# Mutations in a minibinder designed against SixA

The target is the phosphohistidine phosphatase SixA from Verrucomicrobiota.

Target sequence: MHLYLIRHAHALDGDDDVVRPLSPKGRKQIRAVGKWLRDTGAFEAVEIWHSPLRRAEETAKFLARRLKSKARLTDVGGLRPDDAADSIYKKLHQLRHPVALVGHEPHLSALASLLVAGESVPARFVFKKCSVLRLDRIDGVWAVRWQISPELV

Starting binder sequence: GLSTAELMKYAEEMTKDAPESAQDFAKNLVVSAPKKSAEELSEQAAKDLLALKAELTDDELLDLVSVYGVVMGGKSDELMKVIDQ

Structure prediction before any mutation:
Amino acid sequence: MHLYLIRHAHALDGDDDVVRPLSPKGRKQIRAVGKWLRDTGAFEAVEIWHSPLRRAEETAKFLARRLKSKARLTDVGGLRPDDAADSIYKKLHQLRHPVALVGHEPHLSALASLLVAGESVPARFVFKKCSVLRLDRIDGVWAVRWQISPELV
Amino acid sequence: GLSTAELMKYAEEMTKDAPESAQDFAKNLVVSAPKKSAEELSEQAAKDLLALKAELTDDELLDLVSVYGVVMGGKSDELMKVIDQ
């Protein structure tokens, strides 16, 4: 099983955190990462889970369009910044198909650490905005395949 | 929300490297937003985007959808469908 952990792209500031939209910088980040993923064929997710926060939803939507992905997009509980990693960890245990998650720090680093190292603390991964971490599950073991960020591609 | 000046700055930044027609689309959204209902603005934006589709790259079209979403406060699904046609 292939898993992609994606931190949302750069967003505008604003008083209402829930509805903060992507910034022009965030759009450029998605363009760069989306181009790399499409050109390499590295993105095989058939479903994209995203948090309900606008910046995560927009990252998922714009990234999927840039990739020309046919993945189904789903608003999934447990992906907010301060959600416990255990919720998503349990949902992933039952999955057999490739999935991408669009979420936030500190949740993503806690989740990645829990998957790979068996504990959510200390954080063992650094997620820059619009970065993508690919993990593969092989016989119940999660291994790192690669991590990219907009400035590397 | 964003002021008209902030929306104009956003629109200009998103389209600064795009053809003049894309720049005009983005500026017209900002100017039209206080003058039209959400339904009127959405209908006009969809028509205008469809007319630009053959001239612009996919990335330029997606940037215009982003401008629309910021101006309208989050409703971009209608314009995403225009790109898919």

All structures and binding outcomes here are predictions from a model, and none has been measured experimentally.

## Aspartate in place of Gly73

In the starting design, which serves as the first reference, loop residue Gly73 only grazes the target's Arg54. With aspartate here, predicted affinity rises, and the mutant becomes the reference. The new carboxylate forms a salt bridge with Arg54, which probably outweighs the loss of another between binder Glu13 and target Lys28.

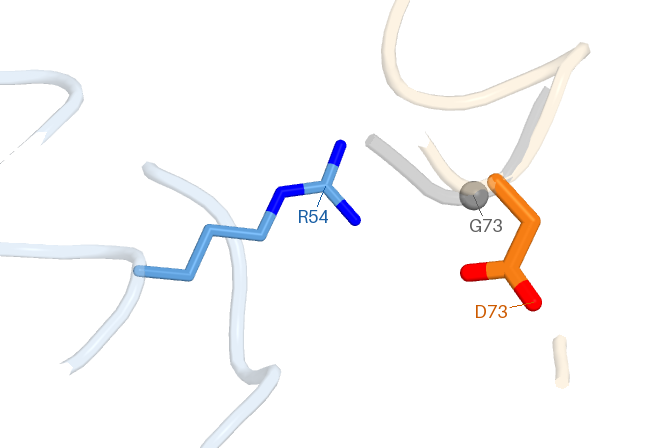
Aspartate in place of Gly73 near Arg54, with the old residue gray, the new one orange and target residues blue. Each close-up shows one of several predicted models, with close polar atoms joined by dashes; the text follows the consensus of the predictions, so the two can differ.

## Isoleucine in place of Val65

Val65, in binder helix 4, rests against the target's Phe62. The isoleucine mutant ranks about level with the reference and is not kept. It makes the same contact, so the extra methyl group apparently adds little.

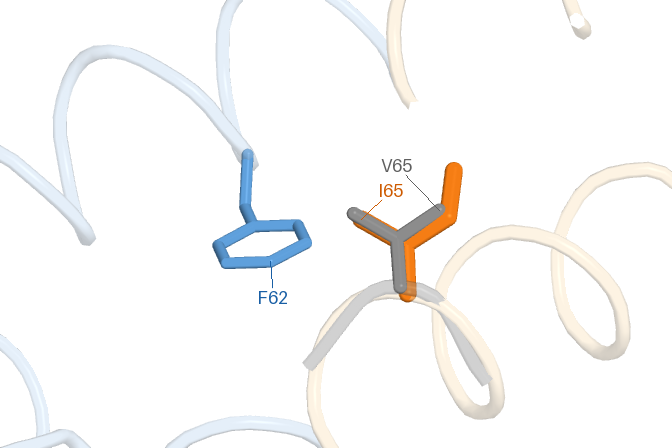
Isoleucine in place of Val65, beside target Phe62.

## Aspartate in place of Val70

Val70, also in helix 4, packs against target Pro21. Aspartate is expected to hurt binding and is discarded. It touches target Pro24 and pairs with Arg27, but the binder shifts, and its Tyr10 loses contact with target Leu12 and the Leu22 backbone. The salt bridge seems a poor exchange for the original nonpolar fit.

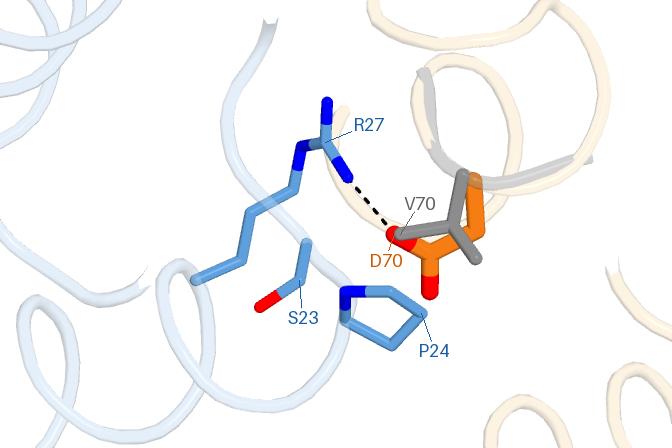
Aspartate in place of Val70, with target Ser23, Pro24 and Arg27 and the old binder overlaid on the new pose.

## Glutamate in place of Asp63 and Asp73

Asp63, in helix 4, forms salt bridges with target Arg27 and Arg31, while Asp73 pairs with target Arg54. With glutamate at both positions, the mutant ranks far worse and is dropped. The model cannot place it reliably on the target. Charge is conserved, so side-chain length may matter, though the two mutations cannot be separated.

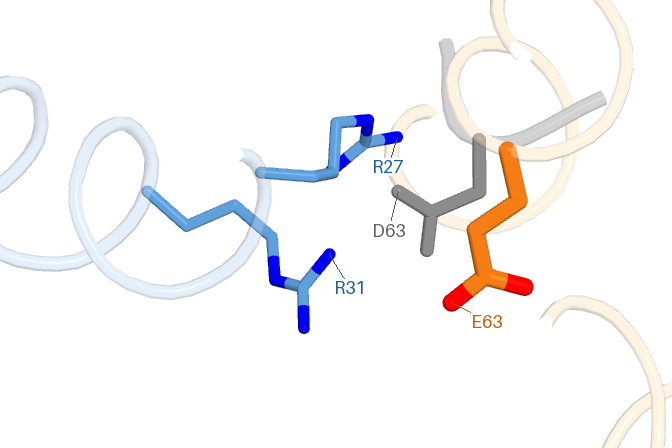
Glutamate in place of Asp63, with target Arg27 and Arg31.

## Isoleucine in place of Ser76

Ser76, in helix 5, has no consistent contact with the target. Isoleucine is predicted to stabilize the complex, and this mutant is the new reference. Its side chain packs against target Lys61 and Phe62, probably covering nonpolar surface that the small, polar serine leaves open.

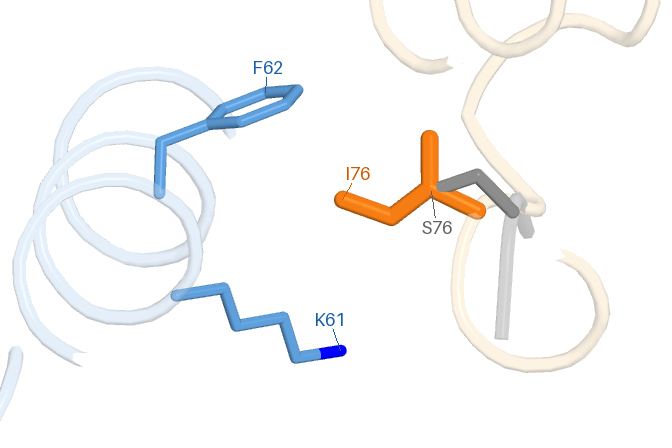
Isoleucine in place of Ser76, with target Lys61 and Phe62.

## Asparagine in place of Tyr10 and Asp63

Tyr10, in helix 1, lies against target Leu12, Ser23 and Pro24 and hydrogen-bonds to the Leu22 backbone; Asp63 pairs with target Arg27 and Arg31. The double asparagine mutant is far less likely to bind, by the model, and is rejected. Asn10 retains only Leu12, and neutral Asn63 touches and hydrogen-bonds to Arg27 without any salt bridge. Binder Glu13 and Met14 also leave Pro24. Either mutation, or both, could be responsible.

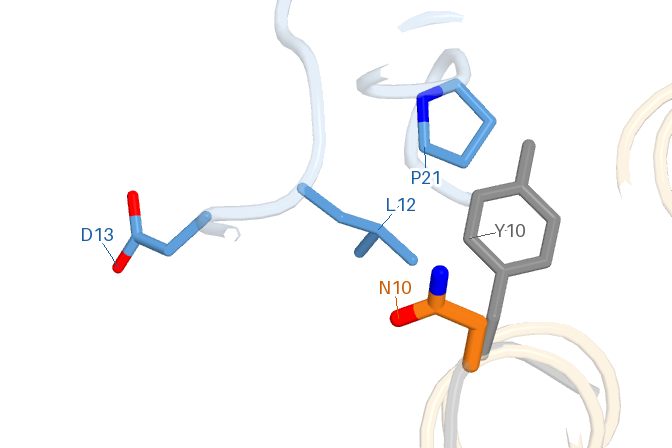
Asparagine in place of Tyr10, with target Leu12, Asp13 and Pro21 and the old binder overlaid on the new pose.

## Arginine in place of Leu7, alanine in place of Ser66

Leu7, in helix 1, makes no lasting target contact, and Ser66, in helix 4, sits against target Arg27 and Phe62. Together the mutations are expected to help, and both enter the reference. Arg7 likewise has no steady partner, Ala66 keeps the serine's neighbors, and binder Leu2 now reaches target Leu12. Alanine may favor the helix and suit the aromatic ring, but neither mutation is tested alone.

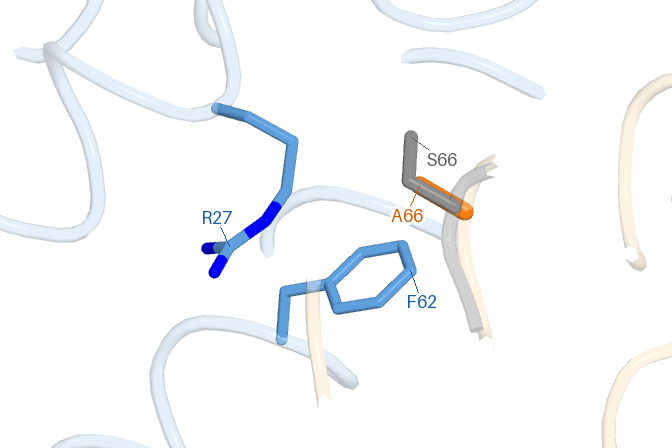
Alanine in place of Ser66, with target Arg27 and Phe62.

## Tyrosine in place of Ile83

Ile83, late in helix 5, leans on target Arg65. Tyrosine leaves predicted affinity essentially unchanged, so isoleucine stays. The ring also packs on Arg65, while binder Leu62 loses target Arg66. Added bulk appears to offer no advantage here.

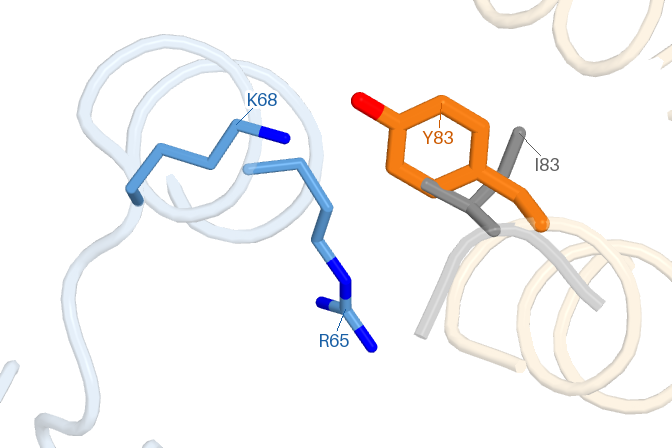
Tyrosine in place of Ile83, with target Arg65 and Lys68.

## Tryptophan in place of Asp84

Asp84, near the binder's C terminus, forms a salt bridge with target Arg65. Tryptophan is expected neither to help nor to hurt, and is not adopted. It packs against Arg65, and binder Met80 loses target Phe62. The terminal salt bridge seems replaceable.

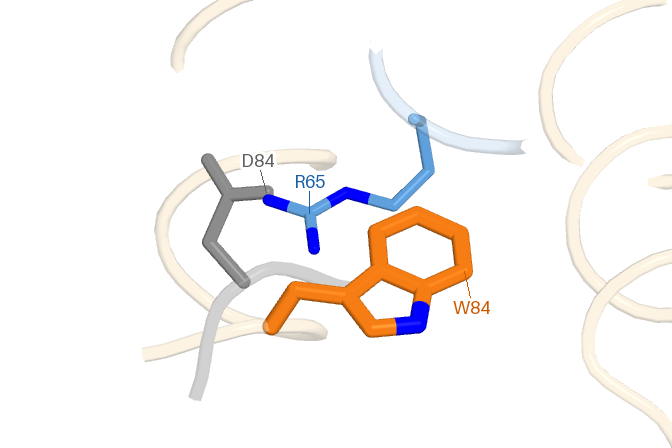
Tryptophan in place of Asp84, beside target Arg65.

## Glycine in place of Asp58

Asp58, in helix 4, pairs with target Lys68. The glycine mutant ranks about the same, and the reference stands. Gly58 has no regular partner, suggesting that the lost salt bridge contributes little.

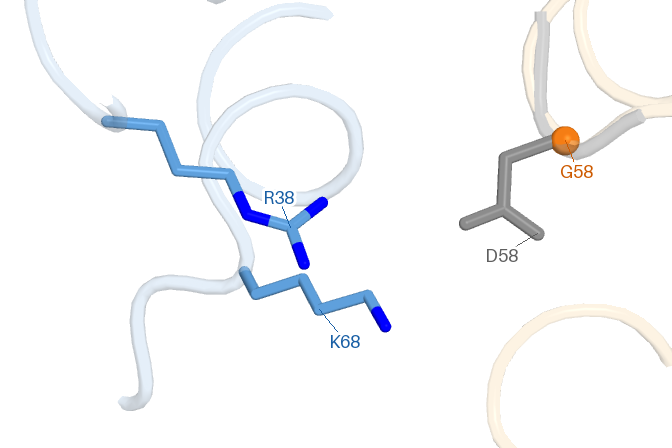
Glycine in place of Asp58, with target Arg38 and Lys68.

## Glutamate in place of Asp63, aspartate in place of Met80

Asp63 pairs with target Arg27 and Arg31, and Met80, in helix 5, covers target Lys61, Phe62 and Arg65. With both mutations, predicted affinity falls sharply, and neither is retained. Glu63 hardly reaches its arginines. Asp80 takes over the Arg65 salt bridge from binder Asp84 but gives up the methionine's packing, and binder Leu62 leaves Phe62. Losses at both sites may contribute.

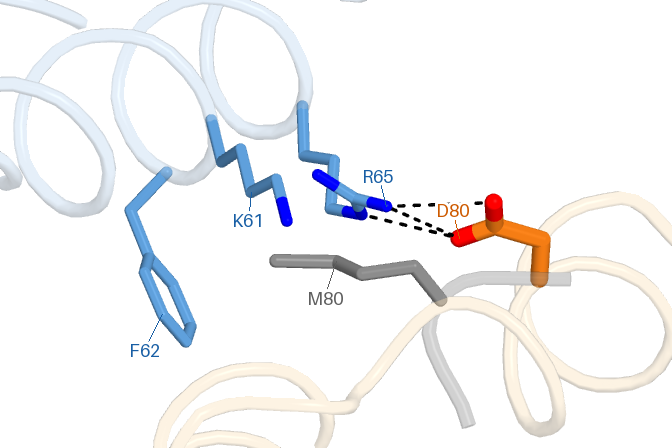
Aspartate in place of Met80, with target Lys61, Phe62 and Arg65.

## Phenylalanine in place of Leu2, valine in place of Leu62

Leu2, in the N-terminal loop, touches target Leu12; Leu62, in helix 4, packs against target Phe62, Arg65 and Arg66. This mutant ranks worse and is set aside. Phe2 adds target Pro21, Val62 exchanges Arg66 for Arg27, and binder Val65 loses Phe62. The shorter, branched valine may disturb the packing along helix 4, although Phe2 could also be at fault.

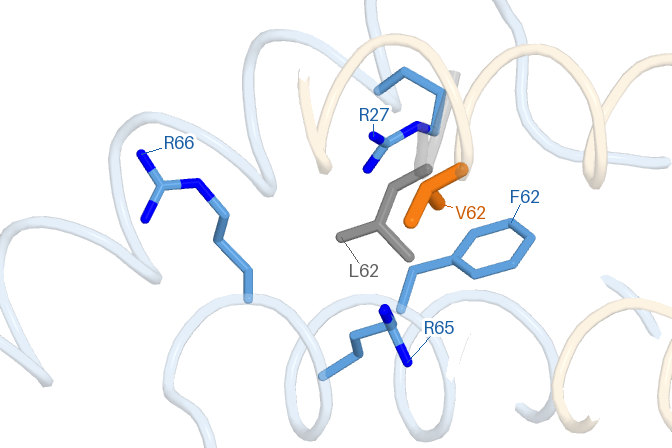
Valine in place of Leu62, with target Arg27, Phe62, Arg65 and Arg66.

## Phenylalanine in place of Met80

Met80 spans target Lys61, Phe62 and Arg65. With phenylalanine, the mutant is about as likely to bind, by the model, and methionine remains. The ring meets the same residues, though binder Ile76 loses Lys61. Either large nonpolar side chain seems adequate.

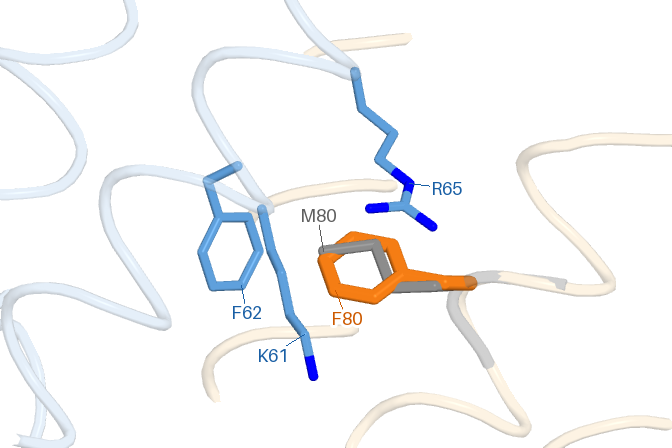
Phenylalanine in place of Met80, with target Lys61, Phe62 and Arg65.

## Glutamate in place of Asp84

Asp84 is paired with target Arg65. Glutamate has no clear effect on predicted affinity and is not carried forward. It touches Arg65 without a salt bridge, again suggesting that this pairing is dispensable.

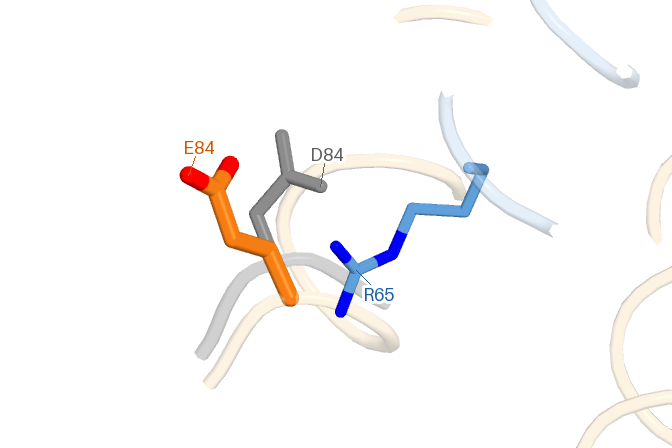
Glutamate in place of Asp84, beside target Arg65.

## Glutamate in place of Met80

Met80 lies over target Phe62 and the flanking Lys61 and Arg65. Glutamate is predicted to destabilize the complex and is rejected. It forms salt bridges with both basic residues but leaves Phe62, and binder Ile76 loses Lys61 and Phe62. Together with the aspartate and phenylalanine mutants, this suggests that nonpolar cover matters more here than charge pairing.

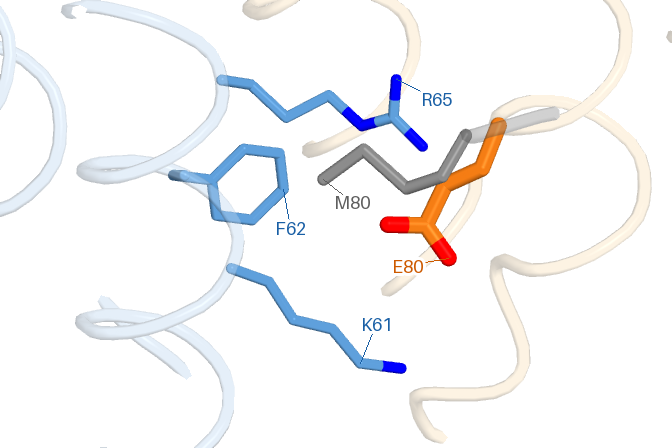
Glutamate in place of Met80, with target Lys61, Phe62 and Arg65.

## Isoleucine in place of Val65, glutamate in place of Ala66

Both old residues touch target Phe62, and Ala66 also meets target Arg27. The mutations are expected to hurt badly, so the reference is unchanged. Glu66 pairs with target Arg27 and Arg66, but the binder moves, both positions leave Phe62, and binder Tyr10 loses target Leu12, Leu22 and Ser23. Since Ile65 alone is neutral in an earlier reference, the charge at position 66 is the likelier cause.

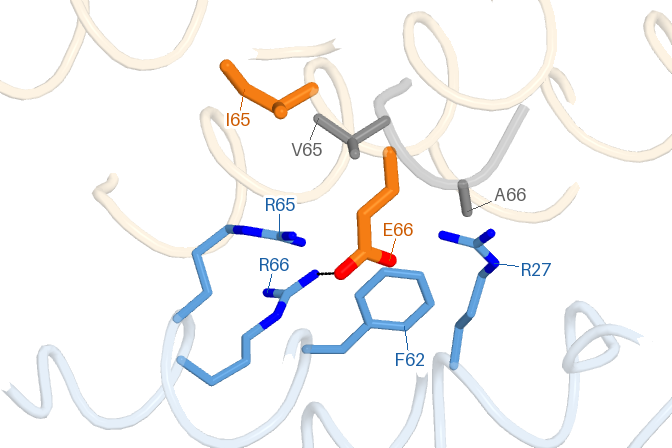
Isoleucine in place of Val65 and glutamate in place of Ala66, with target Arg27, Phe62, Arg65 and Arg66.

## Glutamate in place of Met14

Met14, in helix 1, packs against target Pro24 and Arg27. Glutamate ranks far worse and is discarded. It keeps Pro24 and forms a salt bridge with Arg27, yet binder Leu2 loses target Leu12, binder Tyr10 loses target Ser23, and binder Asp77 nears the like-charged target Glu57. A carboxylate probably fits poorly where methionine covers the proline ring and the arginine's hydrocarbon stem.

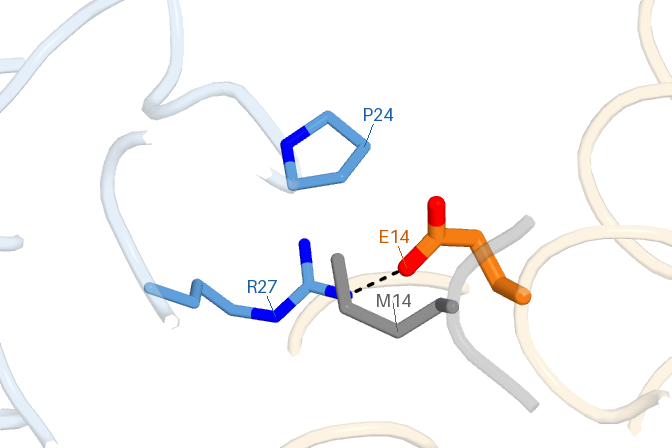
Glutamate in place of Met14, with target Pro24 and Arg27.

## Glutamate in place of Leu2, serine in place of Asp59

Leu2 contacts target Leu12. Asp59, in helix 4, packs against target Arg31 and Arg66, forms a salt bridge with Arg66 and makes a backbone hydrogen bond with target Arg27. Predicted affinity drops steeply for this mutant, which is not kept. Both new residues only brush the target, and binder Leu62 loses Arg66. Removing an acid from the arginine cluster is a plausible cause, but the loss at position 2 may share the blame.

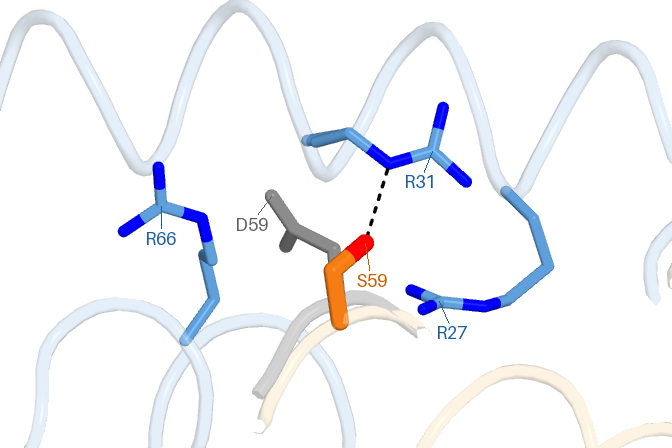
Serine in place of Asp59, with target Arg27, Arg31 and Arg66.

## Tyrosine in place of Asp58, phenylalanine in place of Ala66

Asp58 pairs with target Lys68, and Ala66 sits against target Arg27 and Phe62. The mutant ranks alongside the reference without replacing it. Tyr58 packs on target Arg65 and Lys68 and hydrogen-bonds to the Arg65 backbone. Phe66 adds target Leu22 to the alanine's contacts, while binder Leu62 loses Phe62. Position 66 apparently has room for a ring, though gains and losses may cancel.

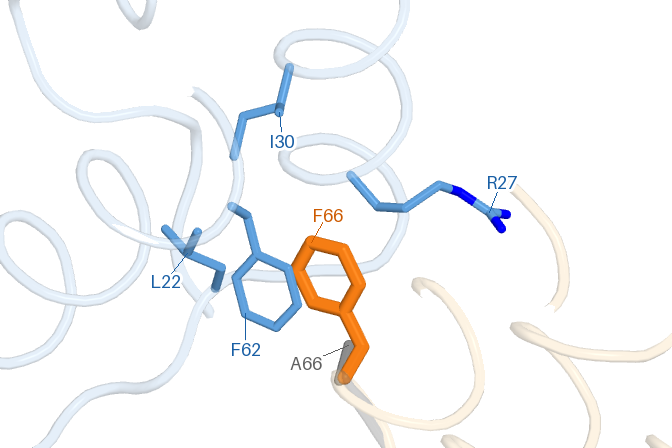
Phenylalanine in place of Ala66, with target Leu22, Arg27, Ile30 and Phe62.

## The final design

The best design carries arginine in place of Leu7, alanine in place of Ser66, aspartate in place of Gly73 and isoleucine in place of Ser76. It ranks far better than the start, and its interface is predicted with confidence.

Final binder sequence: GLSTAERMKYAEEMTKDAPESAQDFAKNLVVSAPKKSAEELSEQAAKDLLALKAELTDDELLDLVAVYGVVMDGKIDELMKVIDQ

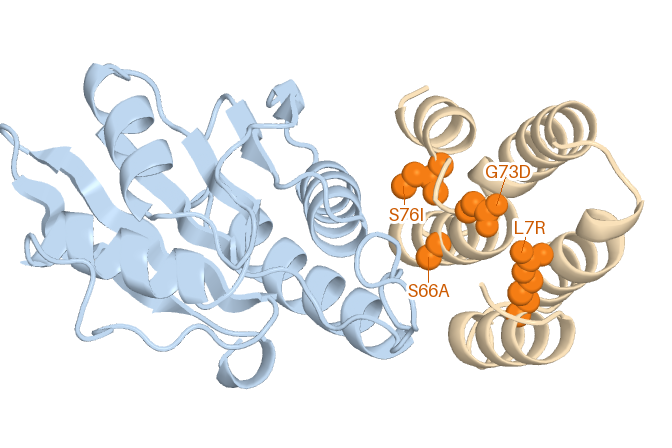
The final complex, with the target pale blue, the binder pale orange and side chains that differ from the start as orange spheres.

## What the predictions favor against SixA

Although this face of SixA is rich in arginine and lysine, the predictions favor nonpolar cover of two patches. Binder Leu62, Val65, Ala66, Ile76 and Met80 surround target Phe62; position 80 suits a large nonpolar residue, and position 66 an uncharged one. Binder Tyr10, Met14 and Val70, joined by Leu2, cover the region of target Leu12 and Pro21 to Pro24, where the tyrosine supplies both a ring and a hydrogen bond to the backbone.

Acids appear best placed at binder positions 59 and 63, facing target Arg27, Arg31 and Arg66, although these aspartates are changed only in double mutants. Aspartate is also favored over glycine at 73, though its salt bridge with target Arg54 is not a steady feature of the final model. Binder positions 58, 83 and 84 tolerate the substitutions tried.

The predictions argue against lengthening or neutralizing Asp63 and, most clearly, against acids at binder positions 14, 66, 70 and 80. Each such acid finds a salt bridge, yet every mutant carrying one ranks worse, probably because nonpolar packing is lost.